Q: The target is a DUF721 domain-containing protein from a Bacteroidales bacterium, and the binder is a nanobody.

Target sequence: MKRTEPQSIGEVMRQAIDSLNMREGLDKARAVDAWQKIAGQHLGAACGRPTVRGNMLIIPVDSAALRQELNLRRSSILRDINARVGSEIISEIRFVGTRKPWA

Starting nanobody: QVQLQESGGGLVQAGGSLRLSCAASGRTFSTYAMGWFRQAPGKEREFVAAISRSGGSTYDADSVKGRFAISRDNAKNTVYLQMNSLKPEDTAVYYCAAGRSLGIMGSEYFYDYWGQGTQVTVSS

Computed backbone of the complex, before any changes:
Amino acid sequence: MKRTEPQSIGEVMRQAIDSLNMREGLDKARAVDAWQKIAGQHLGAACGRPTVRGNMLIIPVDSAALRQELNLRRSSILRDINARVGSEIISEIRFVGTRKPWA
Amino acid sequence: QVQLQESGGGLVQAGGSLRLSCAASGRTFSTYAMGWFRQAPGKEREFVAAISRSGGSTYDADSVKGRFAISRDNAKNTVYLQMNSLKPEDTAVYYCAAGRSLGIMGSEYFYDYWGQGTQVTVSS
Repeated sequence: MKRTEPQSIGEVMRQAIDSLNMREGLDKARAVDAWQKIAGQHLGAACGRPTVRGNMLIIPVDSAALRQELNLRRSSILRDINARVGSEIISEIRFVGTRKPWA
Repeated sequence: QVQLQESGGGLVQAGGSLRLSCAASGRTFSTYAMGWFRQAPGKEREFVAAISRSGGSTYDADSVKGRFAISRDNAKNTVYLQMNSLKPEDTAVYYCAAGRSLGIMGSEYFYDYWGQGTQVTVSS
């Protein structure tokens, strides 16, 4: 029994998935950039390199006092990040402690 | 709550100096970190300088480092911005702002109260 559906439908779906994956990668990079603009020069220097895991933005913060202050503001910061990106690609933000390096 | 009023803006020649003042009303001025921001026409508002509640720590934007100095007098409920070696690129409306967090590190997001702004124009 031969398949009667055109092969072009499968190609269109694959192209759509590839385009969504590219756009998602760009949106995640824009989320990191938006965080850096929100943080500014000095707060950004006090934080470690942001990473994105799934739809979670993870920001290392070595200072416990600063980490606690930022965690209190998670919802507002997240909303501003997504507004700057123009999409809701990030659904959660975490300010996490760093591990001490081996001396 | 706090109300902020900037003063000291005006027209100045390039290379000149100007001192901005920001008078605060309210009982709790010393509990606020204070900052100066500026906005040129058609541009986003940008951080200029910030000072901790006690005045013990200051932070400056790279574009003004070495030229501008923020200070405060908690007895007079006033924050100042001394602007030296002014350039035409410094032309903007300057805003005083108050916040209550470590977010004074150059992020306007952490400032809750804002003045109306004072125009600074630097002629070439």

How does this design sit on the target?

A: The prediction gives it no reliable placement. All structures and binding effects here are calculated, not measured. Residues are numbered sequentially along each chain, without an antibody scheme.

Q: What happens with tyrosine in place of Ser101 and tryptophan in place of Ser107, both in the nanobody's CDR3?

A: The predicted effect is negative. The mutant also lacks a dependable pose, so no contacts explain the loss.

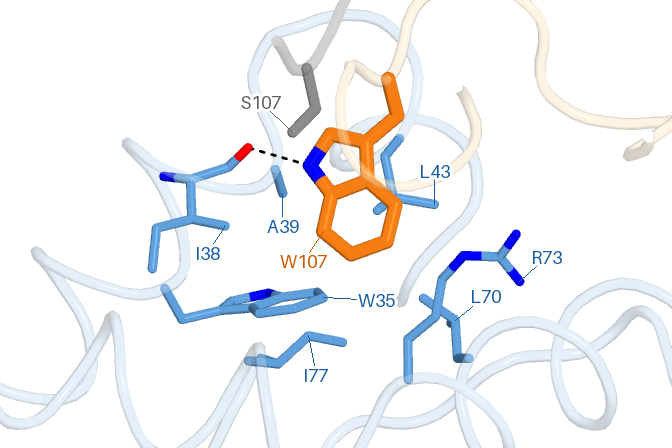
Tryptophan in place of Ser107 near target Trp35, Ile38 and Ala39, with the old side chain gray, the new one orange and target residues blue. These views use one predicted model apiece and draw its polar contacts as dashes; the text goes by what most predictions agree on, which may be fewer bonds.

Q: And serine in place of Arg53 in CDR2, with tryptophan in place of Gly103 and phenylalanine in place of Tyr109 in CDR3?

A: This is expected to be a weaker binder. Its position remains uncertain, leaving no structural explanation.

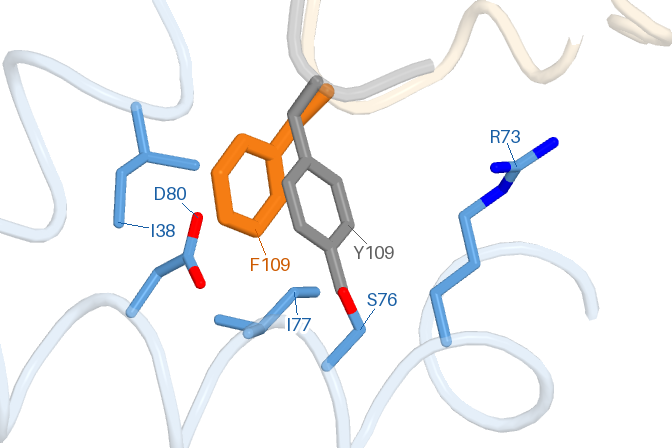
Phenylalanine in place of Tyr109, with target Ile38, Ser76, Ile77 and Asp80.

Q: What about tryptophan in place of Gly103, histidine in place of Ser107 and phenylalanine in place of Tyr109?

A: The calculation disfavors it, again without settling on a binding mode.

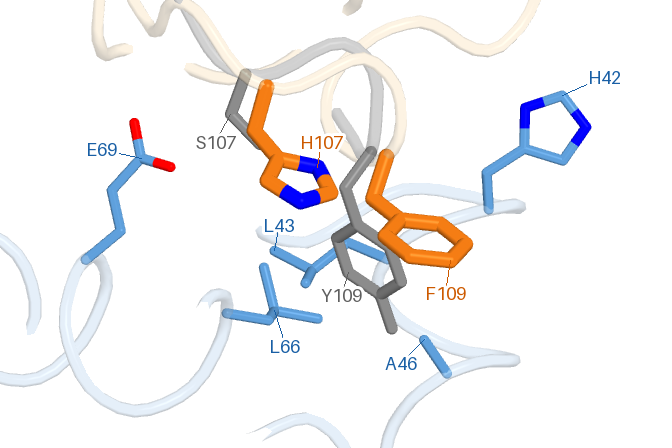
Phenylalanine in place of Tyr109 and histidine in place of Ser107, with the old binder overlaid on the new pose and target His42, Leu43 and Glu69 drawn.

Q: Does serine in place of Thr31, in CDR1, matter?

A: The predicted effect is about neutral. Removing this methyl group leaves the nanobody unplaced, and the starting design remains the parent sequence.

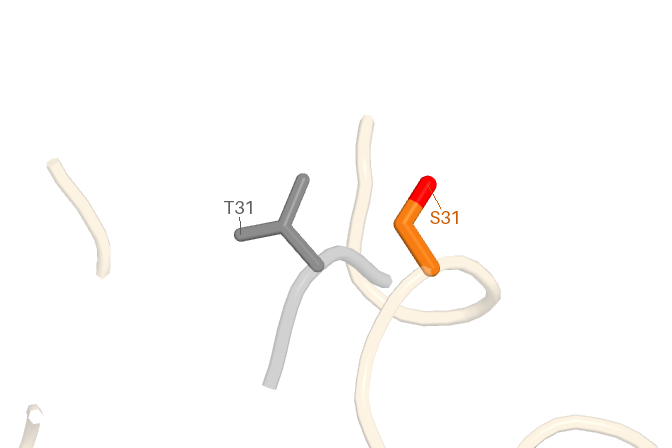
Serine in place of Thr31, with no target residue close enough to draw.

Q: How about tryptophan in place of Gly103, phenylalanine in place of Tyr109 and tryptophan in place of Phe110?

A: That is a predicted gain, and it becomes the parent sequence. CDR3 now docks convincingly against the target's helices. Trp103 lies against target Leu66, and Phe109 against Ile38, Ser76, Ile77 and Asp80. Trp110 meets Leu43, Leu70 and Arg73 and hydrogen-bonds to the Ile38 backbone.

Large rings suit this mostly hydrophobic surface, and tryptophan offers a hydrogen-bond donor that phenylalanine lacks. The other two mutations appeared earlier without helping, which points to Trp110, but it is not tested alone.

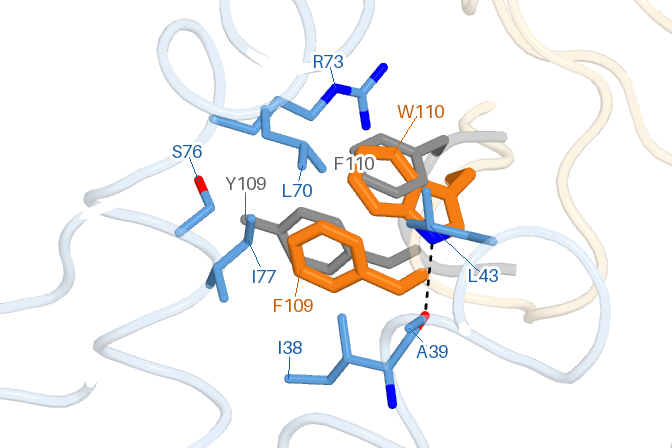
Phenylalanine in place of Tyr109 and tryptophan in place of Phe110, with target Ile38, Leu43, Leu70 and Ile77.

Q: What does isoleucine in place of Phe109 do?

A: It brings a large predicted loss, and the pose becomes unreliable. Hydrophobicity alone seems insufficient: a short, branched side chain probably cannot span target Ile38, Ser76, Ile77 and Asp80 as the flat ring does.

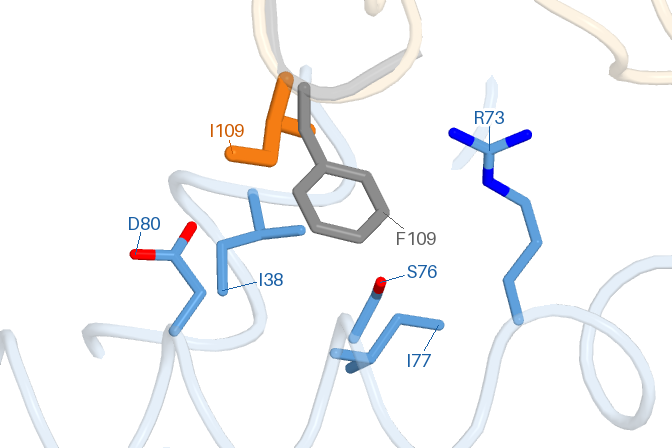
Isoleucine in place of Phe109, with target Ile38, Ser76, Ile77 and Asp80.

Q: And glycine in place of Met105, tryptophan in place of Ser107 and leucine in place of Phe109?

A: The calculation strongly disfavors this mutant and cannot place it. In the parent sequence, Met105 rests on target Leu43, Ser107 hydrogen-bonds to the backbone of Lys37 and Ile38, and Phe109 supplies its ring. Disturbing any of these could be responsible.

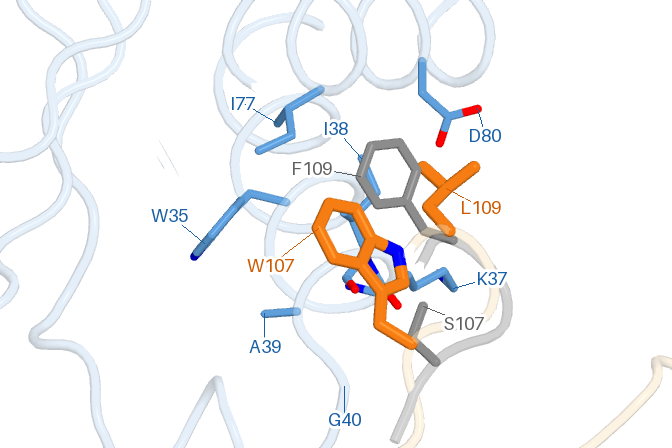
Tryptophan in place of Ser107 and leucine in place of Phe109, overlaid on the earlier pose beside target Lys37, Ile38 and Ile77.

Q: What comes of aspartate in place of Gly106?

A: The predicted effect is positive, and the mutation is carried forward. Glycine only grazes target Gly40, whereas aspartate lies against Gly40, Gln41 and His42 and hydrogen-bonds to the backbone of the latter two. They begin a helix, where exposed backbone NH groups welcome a carboxylate, so aspartate plausibly caps it.

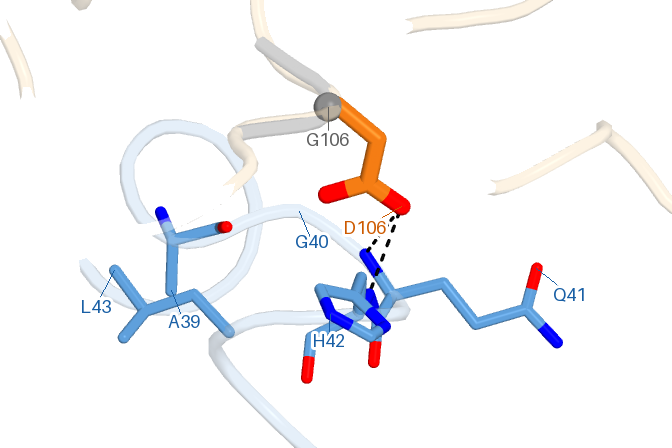
Aspartate in place of Gly106, with target Gly40, Gln41 and His42.

Q: In CDR2, what about glutamine in place of Tyr59?

A: A weaker binder is expected. Glutamine keeps tyrosine's contact with target His42 and adds a hydrogen bond, but the nanobody's Ile104 stops packing against that histidine. The bond apparently does not make up for the lost ring and packing.

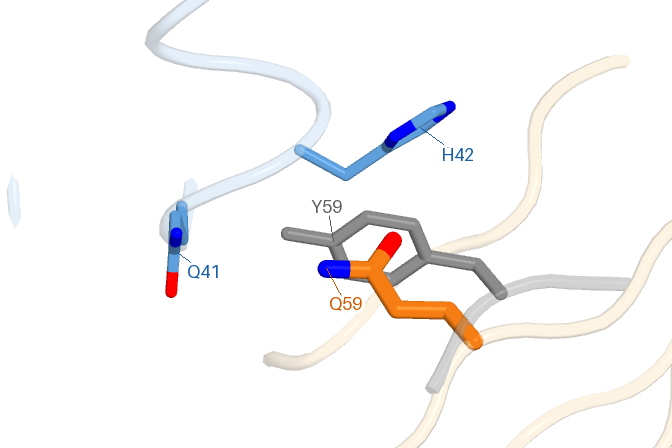
Glutamine in place of Tyr59, with target Gln41 and His42.

Q: How does tyrosine in place of both Arg100 and Phe109, in CDR3, fare?

A: The predicted effect is strongly negative. Arg100 only brushes target Arg73, while Tyr100 hydrogen-bonds to it through its own backbone. Tyr109 still meets Ile38, Ile77 and Asp80, and adds hydrogen bonds to Ser76 and the backbone of Ser76 and Ile77. These contacts do not explain the loss. Burying a hydroxyl may be costly, but neither mutation is isolated.

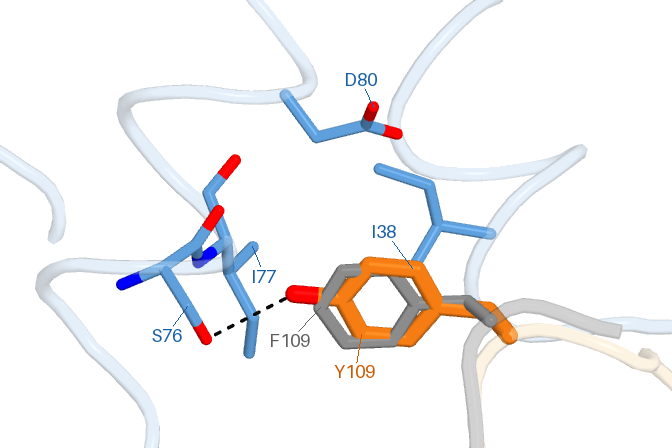
Tyrosine in place of Phe109, with target Ile38, Ser76, Ile77 and Asp80.

Q: And asparagine in place of Tyr59?

A: It gives a predicted loss. The short amide scarcely reaches target His42, and the nanobody's Ile104 again loses its packing there. As with glutamine, this suggests the histidine prefers a ring beside it.

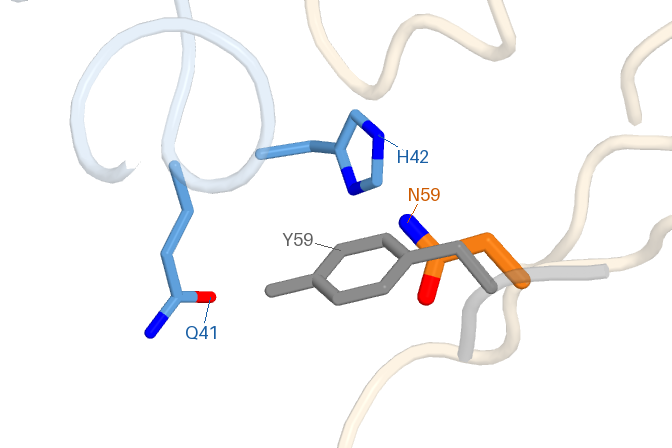
Asparagine in place of Tyr59, with target Gln41 and His42.

Q: What follows from arginine in place of Leu102 and serine in place of Trp110?

A: This is expected to be a much weaker binder, with no trustworthy pose. Leu102 normally contacts target Glu69 through packing and a backbone hydrogen bond, while Trp110 sits among Ile38, Leu43, Leu70, Arg73 and Ile77. Serine probably leaves that space unfilled, though the arginine may share responsibility.

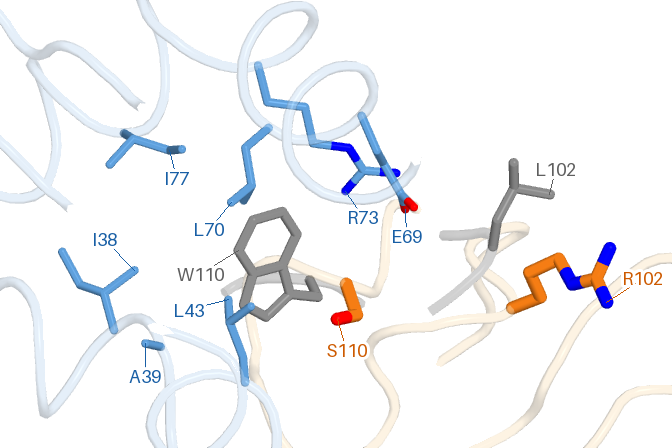
Arginine in place of Leu102 and serine in place of Trp110, with target Ile38, Glu69, Leu70 and Ile77.

Q: What about glycine in place of Ser101 and tyrosine in place of Met105?

A: The calculation favors the pair, making this the parent sequence. Position 101 gives up its hydrogen bond to target Glu69, but Tyr105 forms one while keeping methionine's contact with Leu43. Trp103 also gains contact with target His42. Tyrosine plausibly suits this spot by offering a ring to the leucine and a hydroxyl to the glutamate, although its contribution is not isolated.

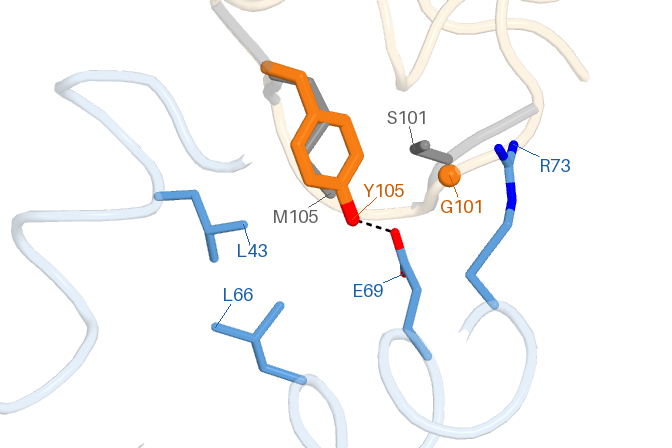
Glycine in place of Ser101 and tyrosine in place of Met105, with target Leu43, Leu66 and Glu69.

Q: And tyrosine in place of Gly101 with glutamine in place of Trp110?

A: The predicted loss is large, and the docking becomes uncertain. Gly101 hardly touches target Glu69, whereas Trp110 is surrounded by target residues. Glutamine can donate a hydrogen bond but cannot match tryptophan's nonpolar surface, a likely cause, though Tyr101 could also crowd the loop.

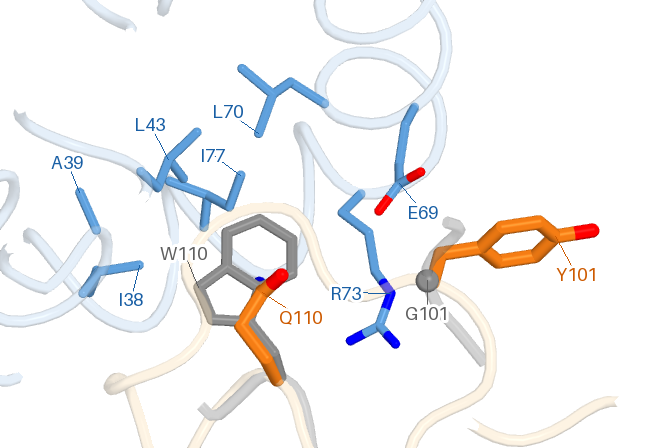
Tyrosine in place of Gly101 and glutamine in place of Trp110, overlaid on the earlier pose beside target Ile38, Glu69 and Leu70.

Q: What is the effect of leucine in place of Tyr59 and glutamate in place of Asp106?

A: The mutant is disfavored by the calculation. Leucine still meets target His42, and glutamate keeps the bonds to the Gln41 and His42 backbone while its packing shifts from Gly40 toward His42. The nanobody's Ser107 gains contact with target Ile38. The contacts offer no clear cause; the missing ring or the longer acid may matter.

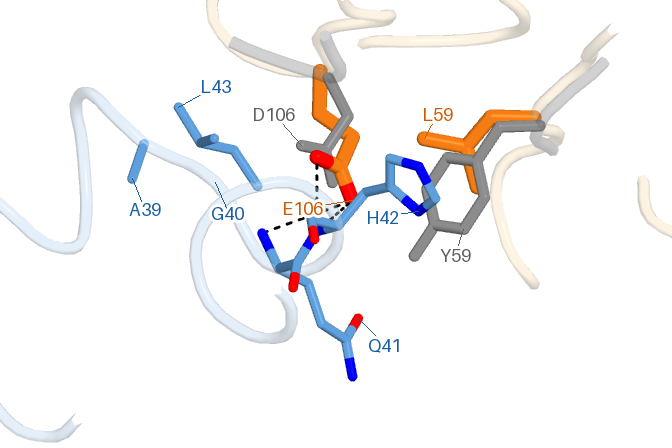
Leucine in place of Tyr59 and glutamate in place of Asp106, with target Gly40, Gln41 and His42.

Q: How about serine in place of Gly101 and leucine in place of Ile104?

A: A stronger binder is predicted, and both mutations are kept. The restored serine, like glycine, only skims target Glu69. Ile104 has little contact with target His42, but Leu104 hydrogen-bonds to it through its own backbone, while Trp110 loses contact with target Leu43. A small adjustment of the loop may explain the gain, which cannot be assigned to either mutation.

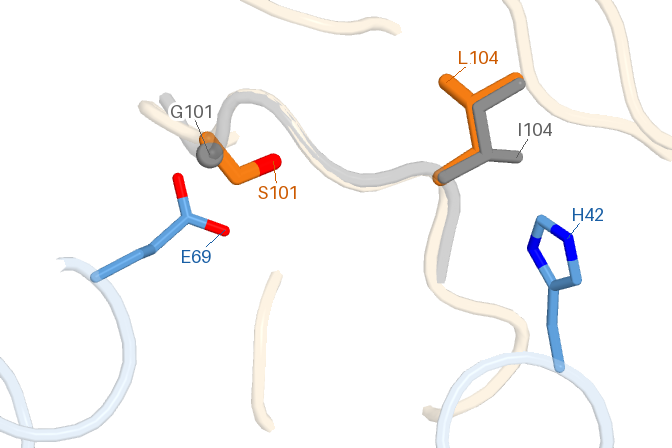
Serine in place of Gly101 and leucine in place of Ile104, with target His42 and Glu69.

Q: Which design comes out best overall?

A: That one, which is expected to bind far more strongly than the start and has a confidently modelled interface. It differs from the start by Trp103, Leu104, Tyr105, Asp106, Phe109 and Trp110.

Final nanobody: QVQLQESGGGLVQAGGSLRLSCAASGRTFSTYAMGWFRQAPGKEREFVAAISRSGGSTYDADSVKGRFAISRDNAKNTVYLQMNSLKPEDTAVYYCAAGRSLWLYDSEFWYDYWGQGTQVTVSS

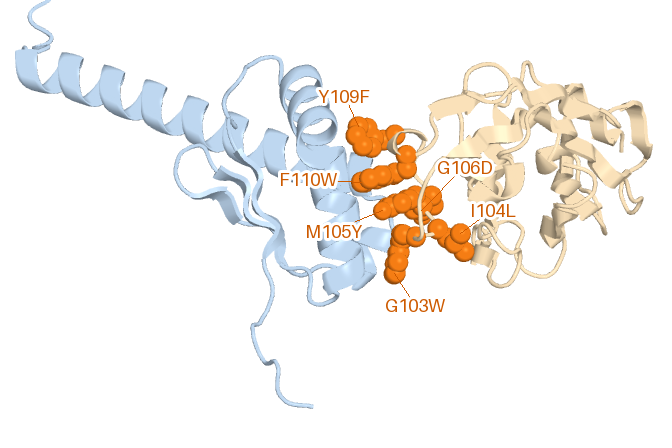
The whole final complex, with the target pale blue, the binder pale orange and side chains that differ from the start as orange spheres.

Q: What does this target want from a binder?

A: The predictions favor an aromatic CDR3 laid against its helices. Phe109 and Trp110 cover the patch around target Ile38, Leu70 and Ile77, Trp103 covers His42, Leu43, Ala46 and Leu66, and Tyr105 bridges Leu43 and Glu69. From CDR2, Tyr59 sets a ring against target His42.

They also favor small polar side chains facing the target's backbone: Asp106 at Gln41 and His42, and Ser107 at Lys37 and Ile38. The nanobody's own backbone at positions 102 to 104 bonds to target Glu69 and His42.

The calculations argue against aliphatic residues at 109 and amides at 59. From combined mutations, and so less certainly, they also discourage smaller polar residues at 110, bulk at 107 and tyrosine at 109. Extra hydrogen bonds alone do not guarantee a predicted gain, so the rings and their packing appear to be what is most worth preserving.